The target was a cytoplasmic protein from Streptosporangiales, or possibly one domain of it.

Target sequence: MTSDSAAALDPAVTNPEHYQVVFENERVRVLEYTDKPGDRTTRHAHPDSVLVVLSSFRRRMYAADDSAHDLELTAGKVGWLAAQQHAGHNIGDTDSHALFIELKEGARTETGVLGPVGPAVR

Starting binder sequence: HLSELEEAFLLLGEFASGQGDQEFFDSLADAFVFFYVREGRTEEEAIRFLEENLPPEVKEYLERFLERRRQ

Modelled complex:
Amino acid sequence: MTSDSAAALDPAVTNPEHYQVVFENERVRVLEYTDKPGDRTTRHAHPDSVLVVLSSFRRRMYAADDSAHDLELTAGKVGWLAAQQHAGHNIGDTDSHALFIELKEGARTETGVLGPVGPAVR
Amino acid sequence: HLSELEEAFLLLGEFASGQGDQEFFDSLADAFVFFYVREGRTEEEAIRFLEENLPPEVKEYLERFLERRRQ
């Protein structure tokens, strides 16, 4: 059995100090993410989501196999986050602030690119 | 942060209509209106933004959304 994507890995359950549910209806849930320099999250699973970057920050992303990828996130960017499990570490000197617009009936993939990519709708 | 939300919901609204998925479109539009009001604007301003910025081929989805919202 692959790592499940059930409630046990829900970002709002695993990392409640960093993820707050700010809106939810039948097809969409929106999480607001915040952290400070040096903060880390434990492994959690996102469904297919649109990421809205509200502050500029540097983040080290860890895939399920613990491989790392460093990202520079820029305030004002909108990106696609394919369904994935990851953990993160604020490795910069600014606070992180972003919204995850989670799609409840999207395809789930475990082979997507770690972290967000530019707008891609297909 | 309103402009980022506007961009995100325009892209998603076009995507939902391209999929022929009215329920998805309505869910996205409801979220957008909620955030517009949270940012200190009005529902009427949110609807006007959608009317002015969504492509013409999406207008039937928006009209159906508005009809449902009046009930």

All structures here were computed, and every effect on binding is a prediction drawn from them rather than a measurement.

Round 1 made the mutation A8L in the first helix of the starting binder, which served as the template, meaning the best design so far. The result was a large predicted loss. A8 had only grazed target V50, V52, V78 and I101, and with leucine the model could not place the binder reliably. Those hydrophobic neighbors suit leucine chemically, so the likely problem was a lack of room.

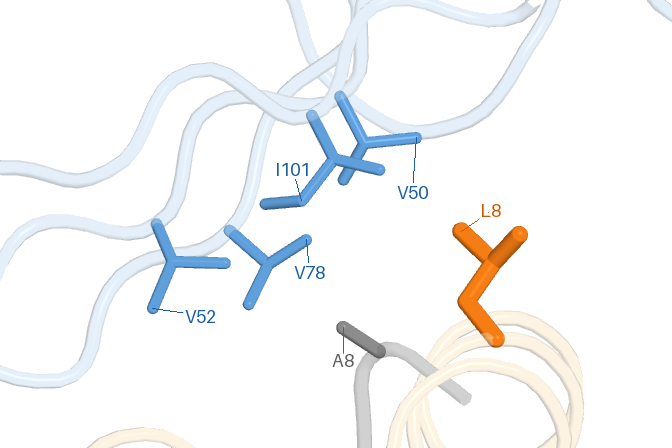
A8L beside target V50, V52, V78 and I101, with the old side chain in gray, the new one in orange and target residues in blue. Here and below, any dashes link polar atoms that lie close in one sampled model; the text goes by what most predictions agree on, which may be fewer bonds.

Round 2 paired F15D in the first helix with S27F in the second, and scored about level with the template. Binder F15 had rested against target V121, whereas D15 only brushed target R108. Binder F27 kept the backbone hydrogen bond to target N25 and the contact with target R27, and added packing against N25 and E26 in the same loop. Binder E23 also gained a salt bridge to target R27. Gains and losses may have canceled, and neither mutation was kept.

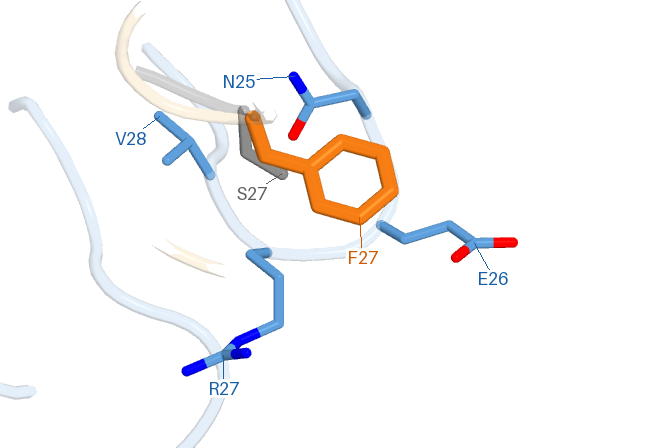
S27F with target N25, E26, R27 and V28.

In round 3, D21Y and L28M together made the binder far less likely to bind, by the model. D21, in the loop between the binder's first and second helices, had formed a salt bridge with target R27, while binder L28 had sat against target V28. The variant had no dependable placement. Tyrosine cannot supply the negative charge, and methionine is more flexible than leucine, so either change could have been responsible.

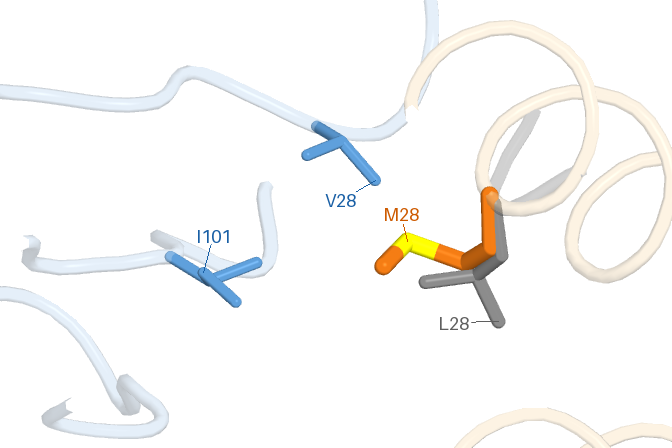
L28M near target V28 and I101, with the variant laid onto the template's pose.

Round 4 combined H1L with A8L and scored far below the template. H1, at the binder's N terminus, had leaned on target L54, but the new complex was too uncertain to show whether leucine did the same. A8L alone had already caused a large predicted loss, so crowding at position 8 was the simplest explanation, and H1L did not rescue it.

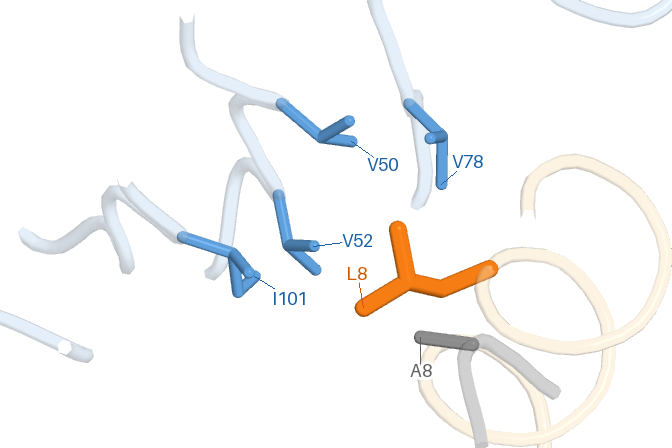
A8L among target V50, V52, V78 and I101.

H1Q and A31L followed in round 5, and the variant was predicted to bind far worse. In the template, H1 had contacted target L54, and A31 in the second helix had lain against target F23. No reliable arrangement emerged after the mutations. Alanine lets a helix approach an aromatic ring closely, and leucine may have held it away, although the effect of H1Q could not be separated.

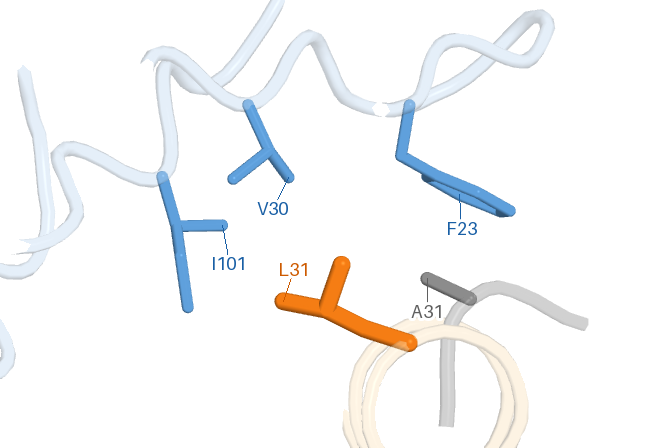
A31L with target F23, V30 and I101.

Round 6 tested E7D alone, which left predicted binding essentially unchanged. Binder E7 had packed against target V78, and the shorter aspartate, with the same charge, scarcely reached it. That packing therefore seemed to contribute little. The template kept E7.

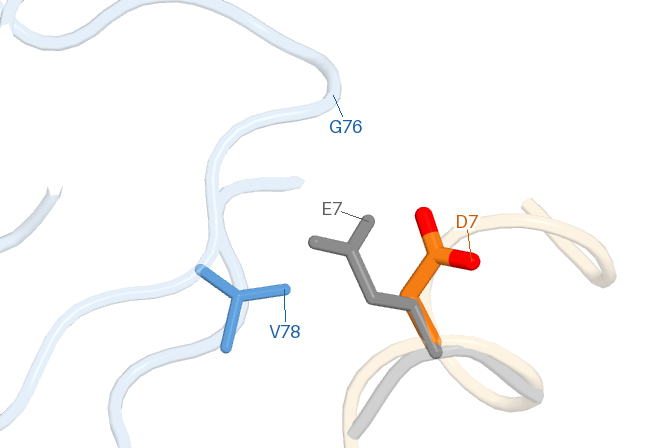
E7D beside target G76 and V78.

With A8G, round 7 produced a predicted loss. Glycine removed the methyl group that had lightly met target V50, V52, V78 and I101, and the model no longer settled on a bound position. Alanine probably helped by filling a small space, by stabilizing the helix, or both. Taken with A8L, this suggested that position 8 needed a side chain, but a compact one.

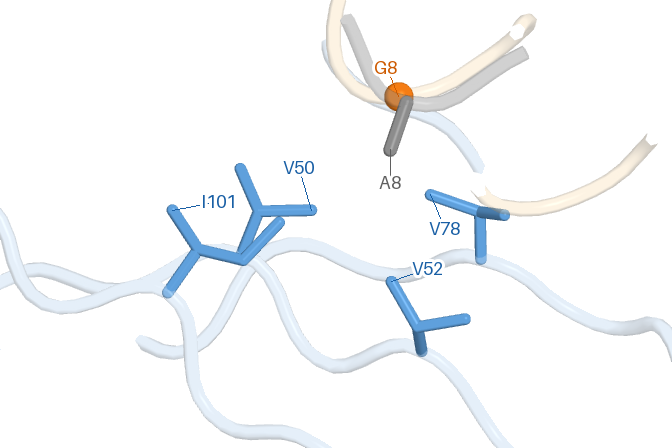
A8G with target V50, V52, V78 and I101.

Round 8 introduced F24Q and F34I, both in the second helix, and the pair scored far below the template. Binder F24 had packed against target R27 and L103, and binder F34 against target F23. The variant could not be positioned with confidence. A polar glutamine would offer less hydrophobic surface, and isoleucine would lose the contact between aromatic rings, but the round did not show which mattered more.

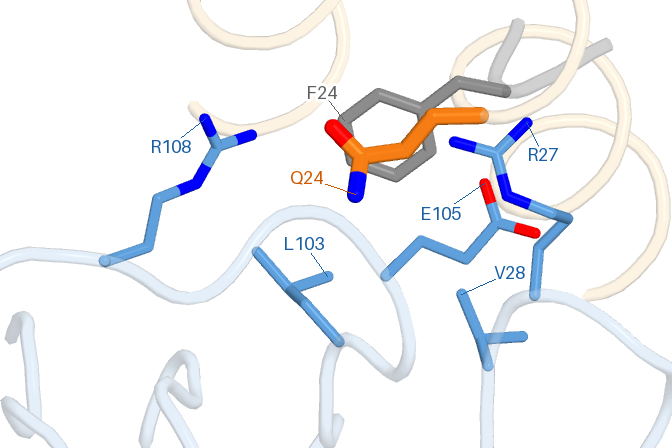
F24Q near target R27, V28, L103, E105 and R108.

F9V and F35Y, in round 9, brought a large predicted loss. Binder F9 had reached target I101, while binder F35 had nestled against target V22, F23 and V30. The model gave no trustworthy complex for the variant. Tyrosine may have pushed a hydroxyl into a nonpolar patch, and valine, which is smaller than phenylalanine and less suited to helices, may have disturbed the first helix. The starting design remained the template.

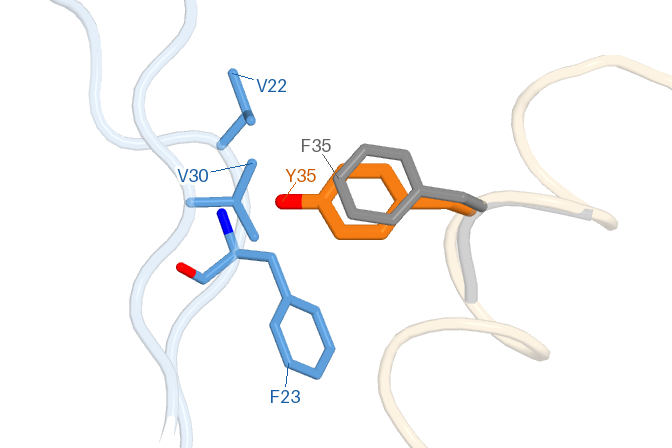
F35Y against target V22, F23 and V30, with the variant laid onto the template's pose.

Round 10 made the single mutation E7R, and the binder was predicted to bind far better. Where glutamate had lain against target V78, arginine formed a hydrogen bond to the backbone of target G76. Its long side chain can donate hydrogen bonds to a backbone carbonyl, which a carboxylate cannot, and this may have helped seat the first helix in this particular design. The E7R variant became the template.

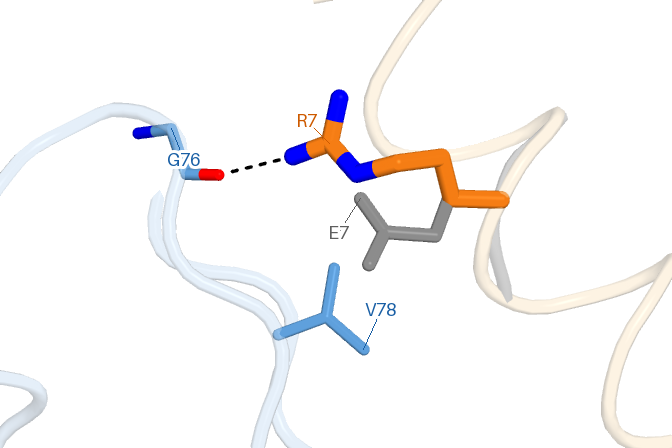
E7R with target G76 and V78, with the previous binder laid onto the new pose.

In round 11, F24L and F35L together scored above the template. Binder L24 still met target R27 but gave up L103, and binder L35 held on to target V30 but no longer packed against V22 or F23. Reduced contact did not explain the gain. Leucine kept both positions hydrophobic with less bulk, which perhaps let the second helix sit more comfortably. Neither mutation could be credited alone, and both joined R7 in the template.

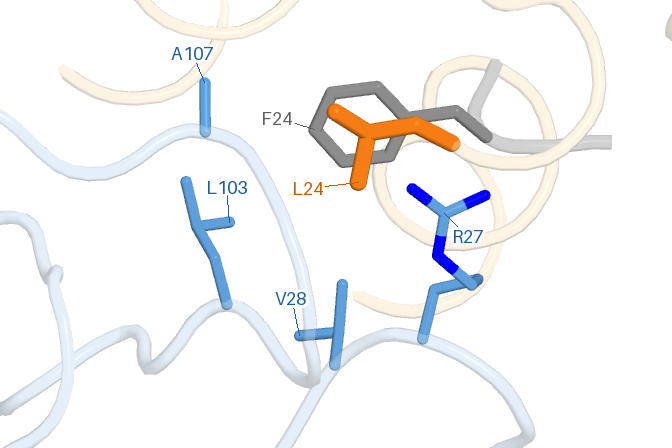
F24L near target R27, V28, L103 and A107.

Round 12 tried G13L with F34Y, for no clear predicted change. Binder position 13 made no lasting contact with the target as either glycine or leucine. Binder Y34 preserved the ring packing on target F23 and added a hydrogen bond to the backbone of target V22. Such a bond can yield little when it merely replaces bonds to water, which may have been the case here. Neither mutation was carried forward.

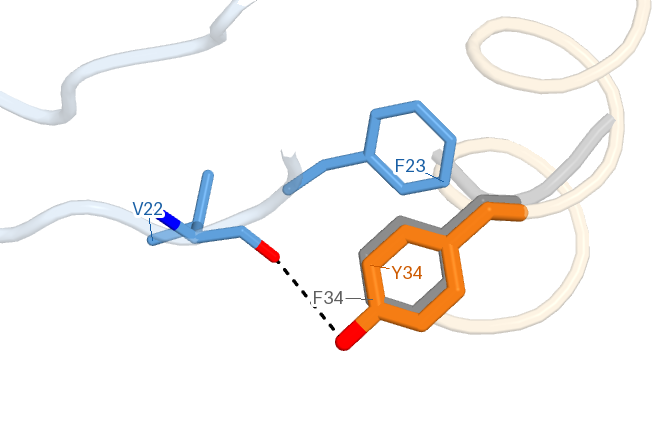
F34Y beside target V22 and F23.

The round 13 variant carried F9V and L28Y and was far less likely to bind, by the model. Binder V9 lost the contact that phenylalanine had made with target I101. Binder Y28 kept target V28 and also reached L103, but the binder shifted on the target. The larger ring may have forced that shift. F9V was also a suspect, since both variants containing it had fared badly, though it had not been tested alone.

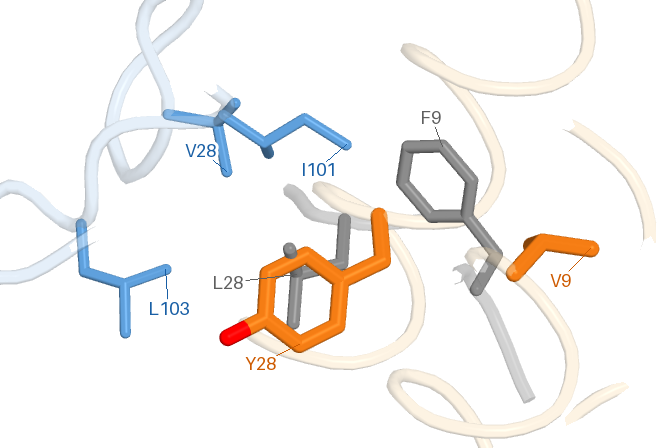
L28Y and F9V with target V28, I101 and L103.

R7D and L11I were made together in round 14 and scored about the same as the template. Binder D7 lost the hydrogen bond to target G76 and only skimmed V78, while binder position 11 stayed in faint contact with that valine. Binder F9 also came away from target I101. The contacts did not explain why removing arginine cost so little after round 10. Possibly L24 and L35 had made the design less dependent on it, or I11 compensated. The template retained R7 and L11.

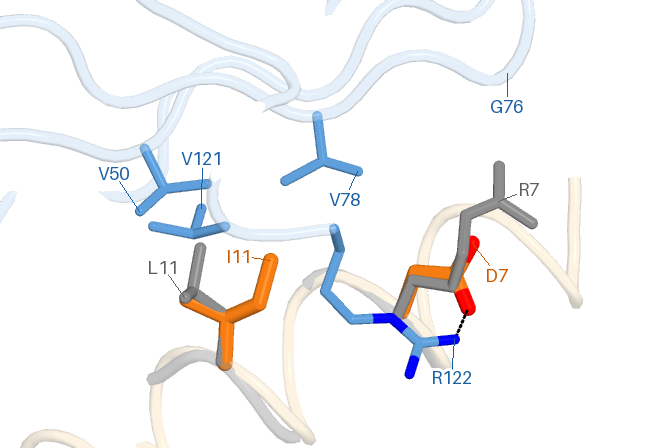
R7D and L11I with target V50, G76, V78, V121 and R122.

Round 15 combined A8D with Q19Y, and a large predicted loss followed. In this template A8 packed against target V78, while Q19 had no persistent target partner. The model found no convincing way to seat the variant. Burying a charge among hydrophobic side chains is costly, which made A8D the likelier cause, although Q19Y could have affected the binder's own fold.

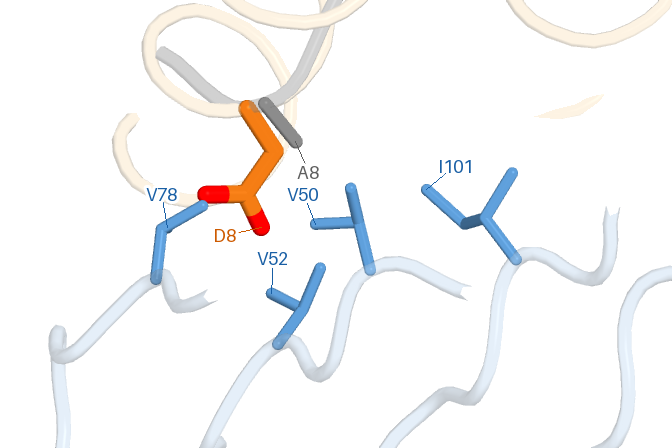
A8D among target V50, V52, V78 and I101, with the variant laid onto the template's pose.

After L12I in round 16, the binder was predicted to bind about as well as before. Isoleucine maintained leucine's contacts with target V50 and I101 and added W80. Elsewhere, binder L11 gained target P119 and binder F15 gained target A107, while binder F9 lost target I101. The surface appeared to accept either hydrophobic shape by rearranging its contacts, with no net benefit, and L12 stayed.

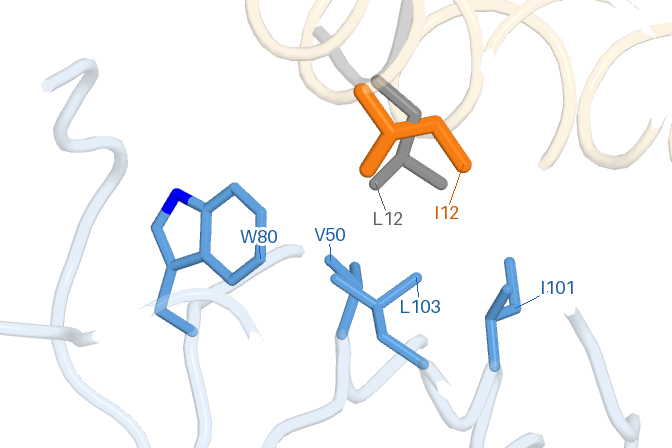
L12I with target V50, W80, I101 and L103.

Round 17 brought in A8V and F34H, which together scored on a par with the template. Binder V8 extended alanine's packing on target V78 to V52 and I101, though binder L12 lost target V50. Binder H34 stayed against target F23 and hydrogen bonded to the backbone of target V22, a residue that binder R38 now also touched. Valine apparently fitted where the longer leucine had not, albeit in a different template, and position 34 again accepted another ring. Neither mutation was adopted.

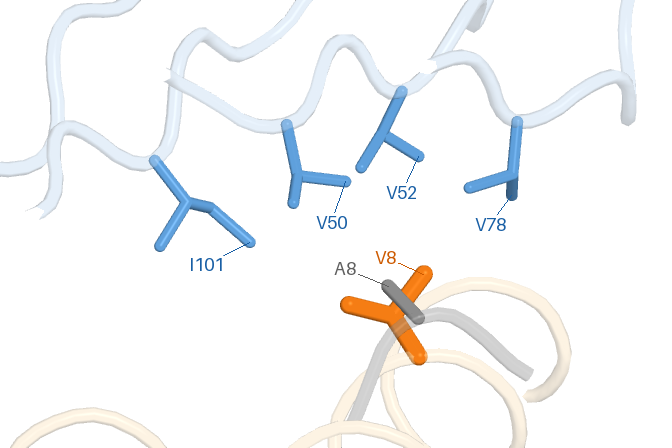
A8V among target V50, V52, V78 and I101.

Round 18 made E6D and D30E, and the pair gave a predicted gain. Binder position 6 had no stable target contact before or after, and position 30 only brushed target F23 and N25 in both forms. The differences lay elsewhere: binder L11 gained target V50, binder F32 gained target I101, and binder F34 gained target V22. Meanwhile binder F9 left target I101, and binder E23 lost a salt bridge to target R27. The mutated residues' own contacts did not explain the result, which may have come from a subtle adjustment of the helices. Both mutations were kept.

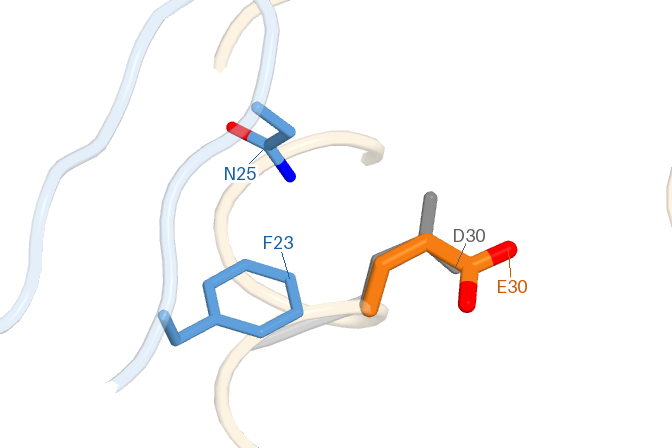
D30E beside target F23 and N25.

The round 18 design was the best overall. It carried E6D, E7R, F24L, D30E and F35L, had a confidently modeled interface, and was predicted to bind far better than the starting binder.

Final binder sequence: HLSELDRAFLLLGEFASGQGDQELFDSLAEAFVFLYVREGRTEEEAIRFLEENLPPEVKEYLERFLERRRQ

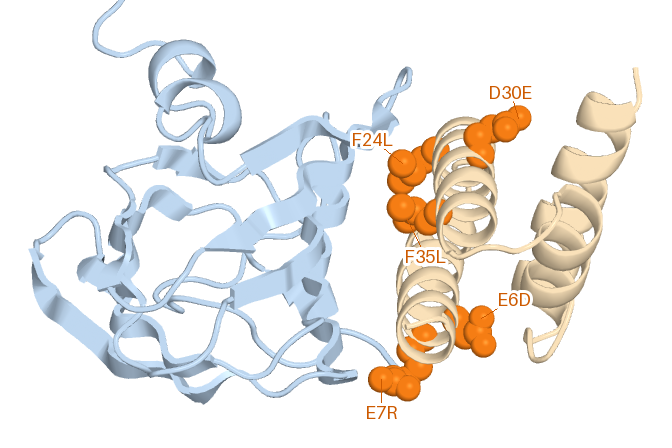
The whole final complex, with the target in pale blue, the binder in pale orange and the side chains that differ from the start as orange spheres.

Overall, the predictions favored two helices laying hydrophobic side chains across the target's strands, with polar contacts around them. On the binder's first helix, L11, L12 and F15 together covered target V50, W80, I101, L103, A107 and P119. Isoleucine was tolerated at positions 11 and 12, and F15 could be replaced, at least alongside S27F. Binder H1 lay against target L54, and binder E4 against target V52 and G76. Arginine was favored at position 7, where it reached the backbone of target G76, although a later variant did about as well without it. Position 8 called for a small nonpolar side chain, alanine or valine.

On the second helix, the favored design had leucines at positions 24, 28 and 35, facing target R27, V28 and V30 respectively, and F32 against target I101. Target F23 was met by the binder's small A31 and by a ring at position 34, where phenylalanine, tyrosine and histidine all appeared acceptable. Binder D21 and R38 formed salt bridges with target R27 and E32, and binder S27 made a backbone hydrogen bond to target N25. Binder D6 and E30 were favored as a pair, for reasons that remained unclear.

The predictions argued most directly against leucine or glycine at binder position 8. They also disfavored variants with aspartate at 8, valine at 9, tyrosine at 21, glutamine at 24, methionine or tyrosine at 28, leucine at 31, isoleucine at 34 or tyrosine at 35, but each of these came with a second mutation, so its own share of the predicted loss was uncertain.